# Reading a nanobody interface on signal peptidase I

The target is signal peptidase I from Acidobacteriota, possibly just one domain of it. Enzymes of this family cut signal peptides from exported proteins.

Target sequence: MAKAIKKAGWLETVFLLAGYLERYQIEGDSMTPTLQPGDEVVIDPRGMLNSGDIVVIRHPFKSDVVMVKRIEEIEEDGSLYLLSDNPEGSQDSRTFGAVPIKYLKGKVVAVI

The site combines an acidic stretch (E73, E75, E76, D77) and nearby S79 and Y81 with a largely nonpolar surface formed by P60, F61 and T95 through P100. K102 and Y103 sit in an adjoining helix.

The binder is a nanobody, numbered sequentially along its chain, that reaches the site mainly through its CDR1 and CDR3 loops.

Starting binder: EVQLVESGGGLVQPGGSLRLSCAASGFTKRPYTIAWFRQAPGKEREGVSGIRSDGSYTYYADSVKGRFTISSDNAKNTVYLQMNSLRPEDTAVYYCARTGLLLGPWGDPDLYSYWGKGTLVTVSS

The two are predicted to dock like this:
Amino acid sequence: MAKAIKKAGWLETVFLLAGYLERYQIEGDSMTPTLQPGDEVVIDPRGMLNSGDIVVIRHPFKSDVVMVKRIEEIEEDGSLYLLSDNPEGSQDSRTFGAVPIKYLKGKVVAVI
Amino acid sequence: EVQLVESGGGLVQPGGSLRLSCAASGFTKRPYTIAWFRQAPGKEREGVSGIRSDGSYTYYADSVKGRFTISSDNAKNTVYLQMNSLRPEDTAVYYCARTGLLLGPWGDPDLYSYWGKGTLVTVSS
């Protein structure tokens, strides 16, 4: 069960105002039930990545497409093997393979 | 750590043949794509041929179809590019590259994470 994204608190609010964190609105259903379309999250563009983290990441070959996925594994070159939480969800690394890190926008650190 | 080492480049006359090798080191538990790219002076790096590590697909640029053959020897962790009927326009530095991506435009260099240092192929009289 992929759960336990913390609610944004005063620290996240300060860091958002200072520009160290960013807001992102979830647009797809790939992370249901963990995240729903319309949920607003706080992302850290520079956060250390671990397996189990949720990331916002650009699609490597579909322009203007942004994905939200869970890191299953970080490959030796830093590429991310990504899975959807939604069993009915969109394609993930089981189909398209590991995504190079340069497409990362940030890791989800809180829900607003 | 994955490292890619190319070999087999050299000088050959038009109509001749060369076989390039790309020796890979490092462990990998998932399928990946290895591709050959080439870059002639003053030109952008372009995809030549690619192969999936699980043997499921091979890819060729139109300009080399029927002349070049990509293959692999998984026991040696080596990918080969057999280049026949070489032409002067095949002159370039040839690079071996690897990506974990399994879909997308295989010939786009931006999709590849690991790169070899390249081996020069010169086709001239």

Nothing here was made or tested, so every structure and binding outcome is a prediction. Each step mutates the current lead, initially the starting binder.

## Step 1

CDR3 changes from L to I at position 101 and D to S at 110. L101 packs against target P60 and A98 through P100, while D110 binds target K102 and Y103. Is the variant predicted to be stronger or weaker?

Result: Weaker, so the lead stays. No reliable bound arrangement emerges, leaving the cause open.

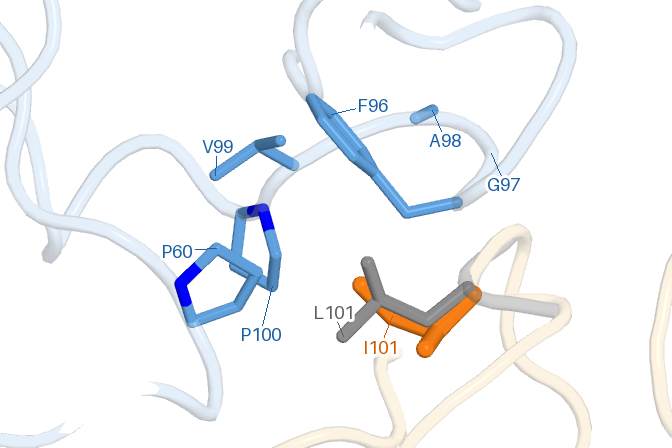
L to I at 101 near target P60 and A98 through P100, with the old side chain gray, the new one orange and target residues blue. Here and below, any dashes link polar atoms that lie close in one sampled model; some don't hold up in repeat predictions, and the text doesn't count them.

## Step 2

CDR3 changes from L to E at position 103 and W to F at 106. L103 rests on target F61, T95 and F96; W106 has no steady contact. Does this compromise predicted recognition?

Result: No, recognition improves, and this becomes the current lead. E103 still packs on target F61 and F96, and F106 makes no lasting contact. The contacts do not explain the gain.

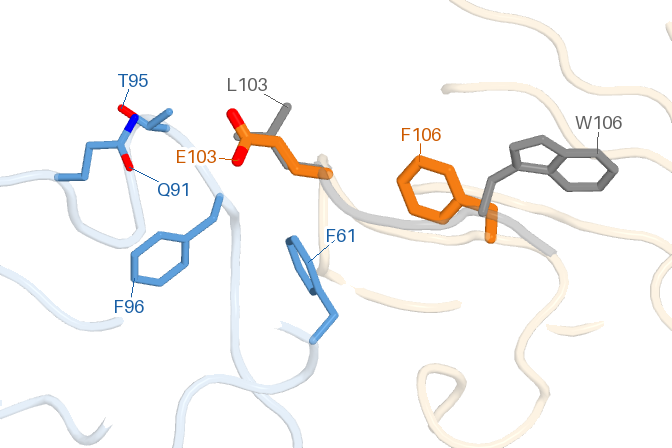
L to E at 103 and W to F at 106, with target F61, T95 and F96.

## Step 3

The mutations are L to I at position 101 and E back to L at 103. L101 touches target P60 and A98 through P100; E103 touches target F61 and F96. Could this cost some modelled grip?

Result: Yes, the grip loosens greatly, and both are dropped. L103 regains target T95, but I101 loses target V99 and its backbone hydrogen bond to A98. Isoleucine branches nearer the backbone and may fit poorly, though the reversal could also contribute.

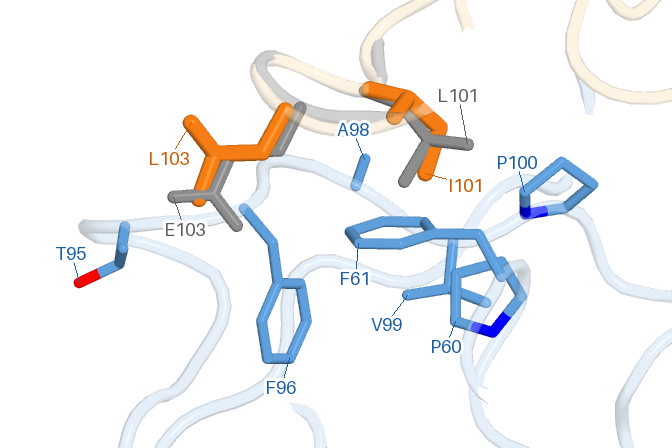
L to I at 101 and E to L at 103, with target P60, F61 and V99.

## Step 4

CDR3 changes from Y to K at position 114. Y114 packs on target D77 and hydrogen-bonds to its backbone. Would predicted binding be unaffected?

Result: No, it rises, giving a new lead. K114 has no steady contact, but binder L111 now reaches target F61. Lysine's positive charge may suit the acidic neighborhood even without a fixed partner.

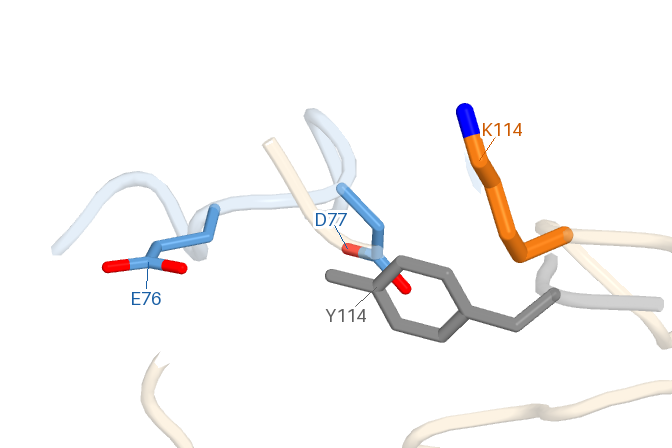
Y to K at 114, beside target E76 and D77.

## Step 5

The mutations are G to S at position 26 in CDR1 and L to F at 102 in CDR3. G26 has no steady contact; L102 packs on target F96 and G97 and pairs backbones with F96. How does predicted affinity change?

Result: Probably very little, and the lead stays. S26 grazes target E76. F102 adds target T95 and keeps the backbone bond, which may matter more than side-chain size.

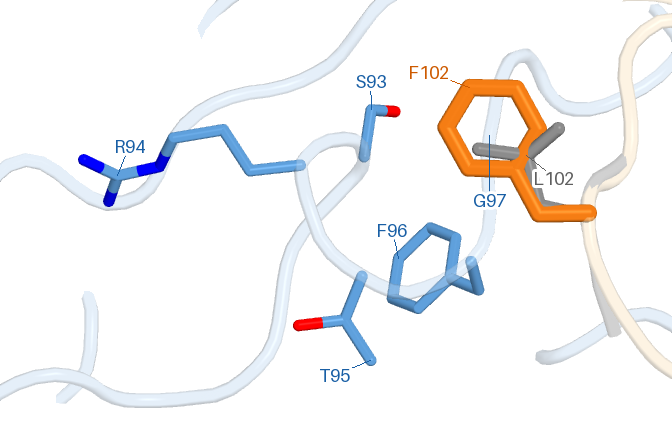
L to F at 102, with target T95, F96 and G97.

## Step 6

Next come G to R at position 26 and L to I at 111 in CDR3. G26 lacks a partner, while L111 packs on target P60 and F61. Should we expect a stronger or weaker binder?

Result: A weaker one, which is set aside. R26 only brushes target E76, and I111 only brushes target P60, P100 and Y103. Lost nonpolar packing is a plausible cause.

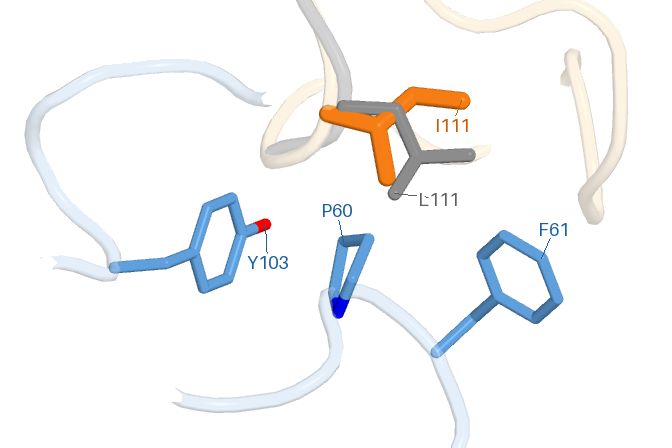
L to I at 111, with target P60, F61 and Y103.

## Step 7

The mutations are F to Y at position 27 in CDR1 and L to E at 111. F27 grazes target E76; L111 lies against target P60 and F61. Is modelled recognition compromised?

Result: Yes, and the lead stays. Y27 has no steady contact. E111 hydrogen-bonds to target Y103 and forms a salt bridge with target K102, while binder D110 loses its own. Exchanging bridges may not repay the lost packing.

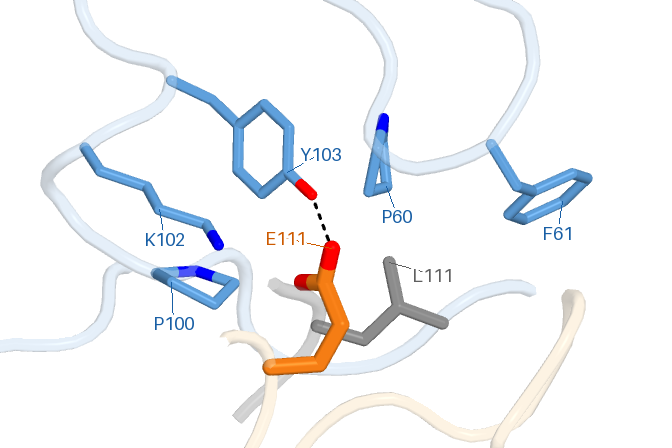
L to E at 111, with target P60, F61, K102 and Y103.

## Step 8

CDR3 changes from G to L at position 100, where glycine pairs backbones with target A98. Could the predicted grip suffer?

Result: No, it stays about as before, and the mutation is not kept. L100 preserves the bond and packs on target E75 and A98. Binder L101 loses its bond to target A98 and binder L111 leaves target F61, so gains and losses may cancel.

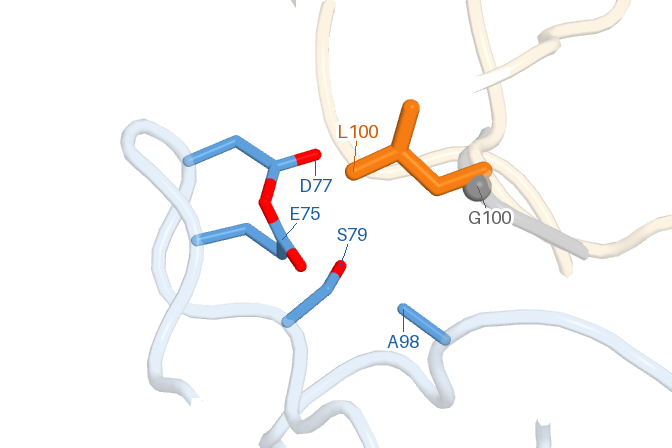
G to L at 100, with target E75 and A98.

## Step 9

The mutations are G to D at position 26 and E to G at 103. G26 has no steady partner; E103 now packs on target F61, T95 and F96. Would computed binding hold steady?

Result: No, it drops, and neither is kept. D26 puts negative charge near target E76, and G103 hardly reaches target F61. Repulsion, lost packing or both could be responsible.

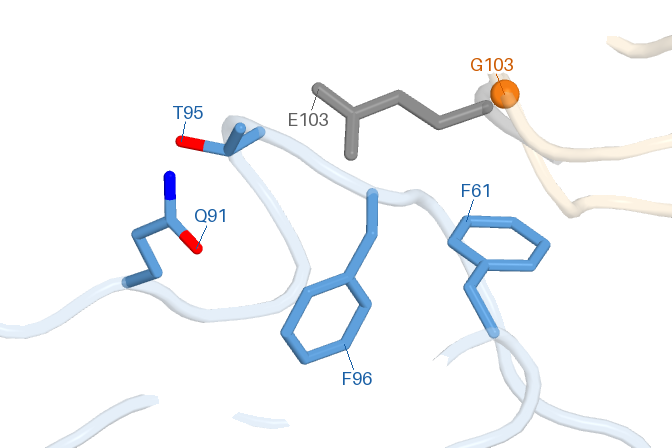
E to G at 103, with target F61, T95 and F96.

## Step 10

CDR3 changes from R to L at position 98 and G to L at 100. R98 grazes target D77; G100 bonds to target A98. What happens to predicted affinity?

Result: It probably stays level, so the lead remains. L100 packs on target E75, D77 and A98, while L98 still only grazes D77. Arginine seems dispensable in this setting.

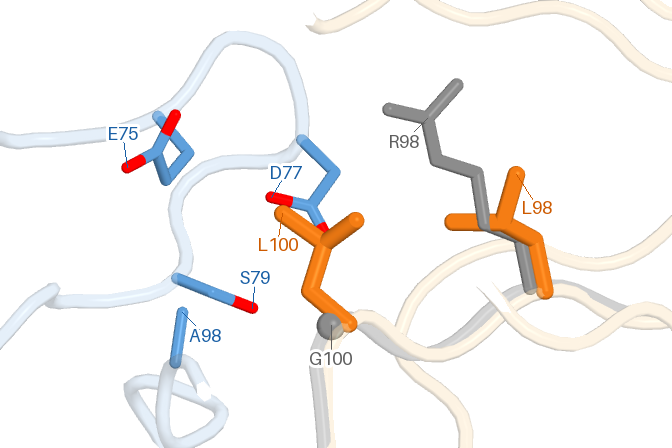
G to L at 100 and R to L at 98, with target E75, D77 and A98.

## Step 11

The mutations are L to I at position 101 and D to T at 110. L101 covers target P60 and A98 through P100; D110 bridges to target K102 and bonds to Y103. Is the modelled variant stronger or weaker?

Result: Much weaker, and it is discarded. I101 gains target F61 but stops packing on A98 and V99. T110 makes backbone bonds but no salt bridge. Every variant with I101 fares worse, implicating it, though it is never tried alone.

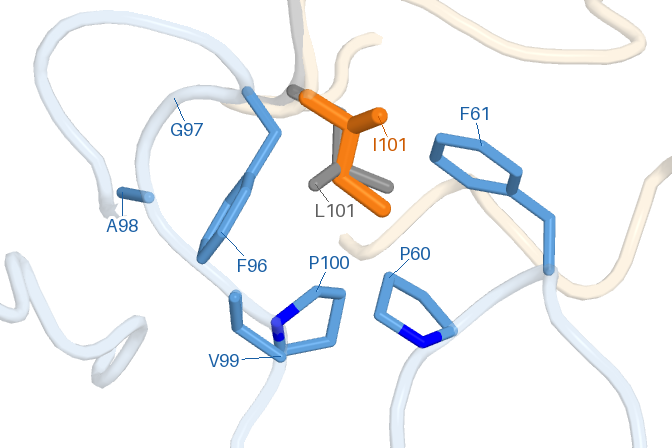
L to I at 101, with target P60, F61, A98 and V99.

## Step 12

CDR3 changes from G to W at position 104, where glycine just grazes target F61. Does predicted recognition suffer?

Result: Yes, severely, and the lead stays. W104 still hardly touches target F61, and binder E103 loses target T95. The loop may need glycine's small size or backbone freedom.

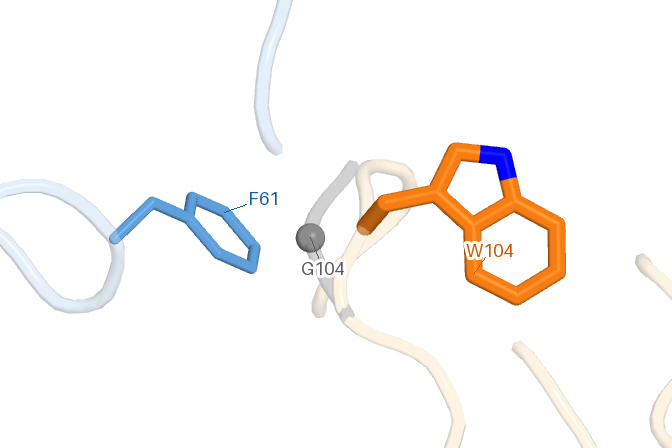
G to W at 104, beside target F61.

## Step 13

The mutations are E to S at position 103 and L to Y at 111. E103 packs on target F61, T95 and F96, and L111 on target P60 and F61. Could the computed grip loosen?

Result: Yes, greatly, so both are dropped. S103 retains only target F61. Y111 packs on F61 and bonds to the backbone of target P60, while binder P105 loses F61. A short residue at 103 and crowding from 111 may each contribute.

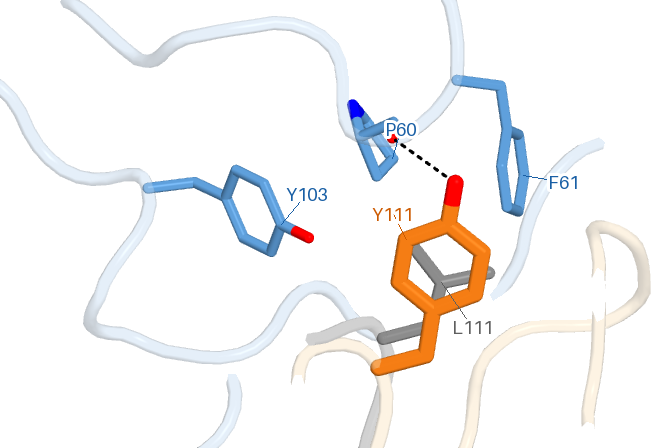
L to Y at 111, with target P60, F61 and Y103.

## Step 14

CDR1 changes from R to M at position 30. R30 forms salt bridges with target E73 and E75 and packs on Y81. Would predicted binding be unaffected?

Result: Yes, essentially, and the lead stays. M30 has no steady contact, but binder T28 now bonds to target E76 and binder K29 packs on target E75. These neighbors may compensate.

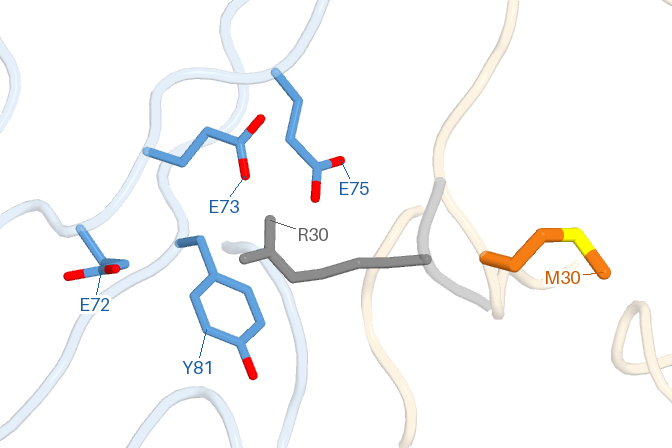
R to M at 30, with target E73, E75 and Y81.

## Step 15

CDR3 changes from G to L at position 100 and S to T at 113. G100 bonds to target A98; S113 hydrogen-bonds to target D77 and S79 and touches P100. How does predicted affinity respond?

Result: It probably rises, and this becomes the current lead. L100 packs on target E75, D77 and A98. T113 loses target S79 but keeps the bond to D77 and packs on D77 and P100. Since L100 alone makes little difference, threonine's extra methyl group or the combination may explain the gain.

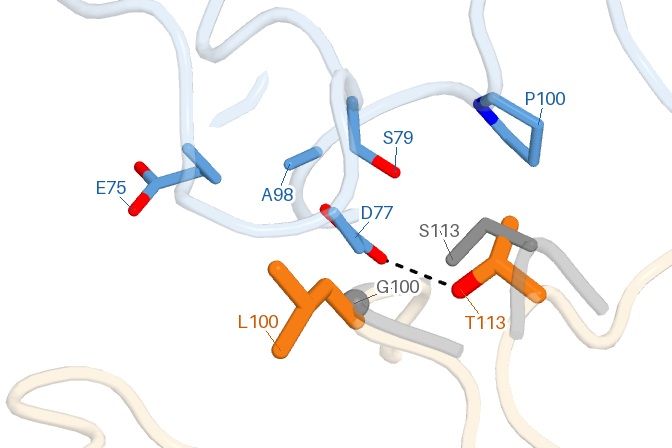
G to L at 100 and S to T at 113, with target E75, D77, A98 and P100.

## Step 16

The mutation is T to P at position 113, where threonine bonds to target D77 and packs on D77 and P100. Is the expected binding stronger or weaker?

Result: Neither, and the lead stays. P113 keeps only the packing on target P100, suggesting that the hydrogen bond is not essential.

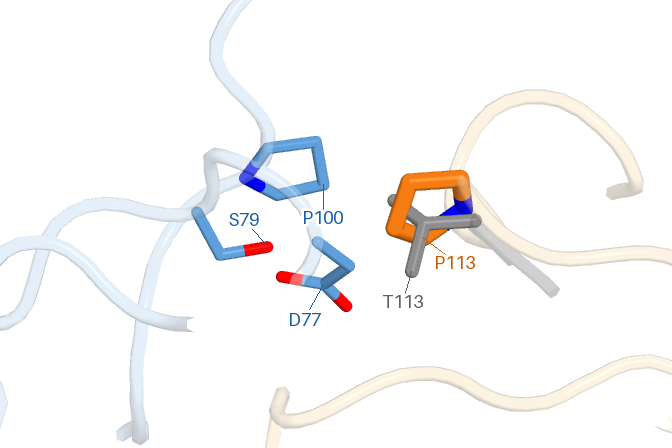
T to P at 113, with target D77 and P100.

## Step 17

The mutations are R to Y at position 30 and G to V at 104. R30 engages target E73, E75 and Y81; G104 grazes target F61. Is modelled recognition compromised?

Result: Yes, badly, and neither is kept. Y30 hydrogen-bonds to target E73 and packs on E75 and Y81, while V104 packs on target F61. Earlier single mutations point toward losing glycine as the likelier cause.

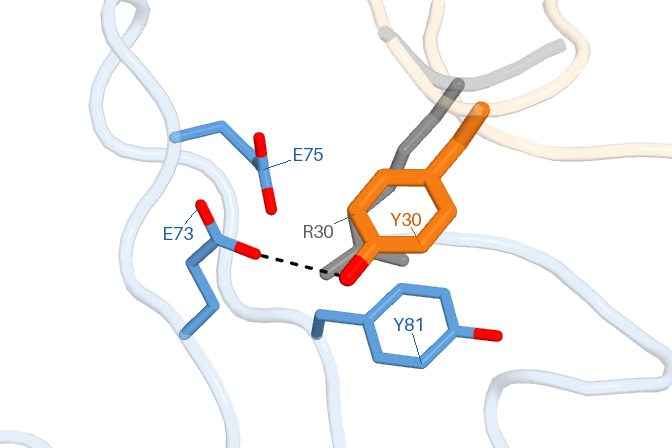
R to Y at 30, with target E73, E75 and Y81.

## What this target wants

The best design comes from step 15 and is predicted to bind far better than the start. It carries L100, E103, F106, T113 and K114.

Final binder: EVQLVESGGGLVQPGGSLRLSCAASGFTKRPYTIAWFRQAPGKEREGVSGIRSDGSYTYYADSVKGRFTISSDNAKNTVYLQMNSLRPEDTAVYYCARTLLLEGPFGDPDLYTKWGKGTLVTVSS

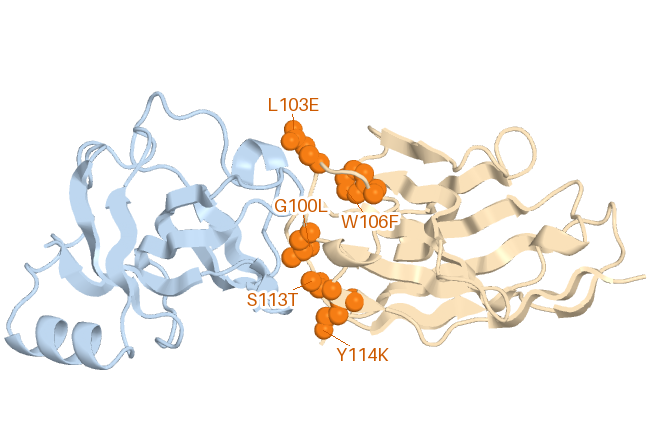
The final complex, with the target pale blue, the binder pale orange and side chains that differ from the start as orange spheres.

The predictions favor a CDR3 that pairs the backbones of binder positions 100 and 102 with target A98 and F96. Around this, they favor leucine at 101 and 111 against the surface near target P60, a side chain at 103 long enough to reach target F96, and glycine at 104. Binder D110 supplies negative charge for target K102.

Toward the acidic stretch, they favor K114 and the pairing of L100 with T113. Binder K29, R30 and R98 form salt bridges there, though each arginine appears replaceable in the setting tried.

They disfavor bulk at 104 and, less certainly because these mutations come in pairs, isoleucine at 101, short residues at 103, loss of D110, replacement of L111 and negative charge near target E76.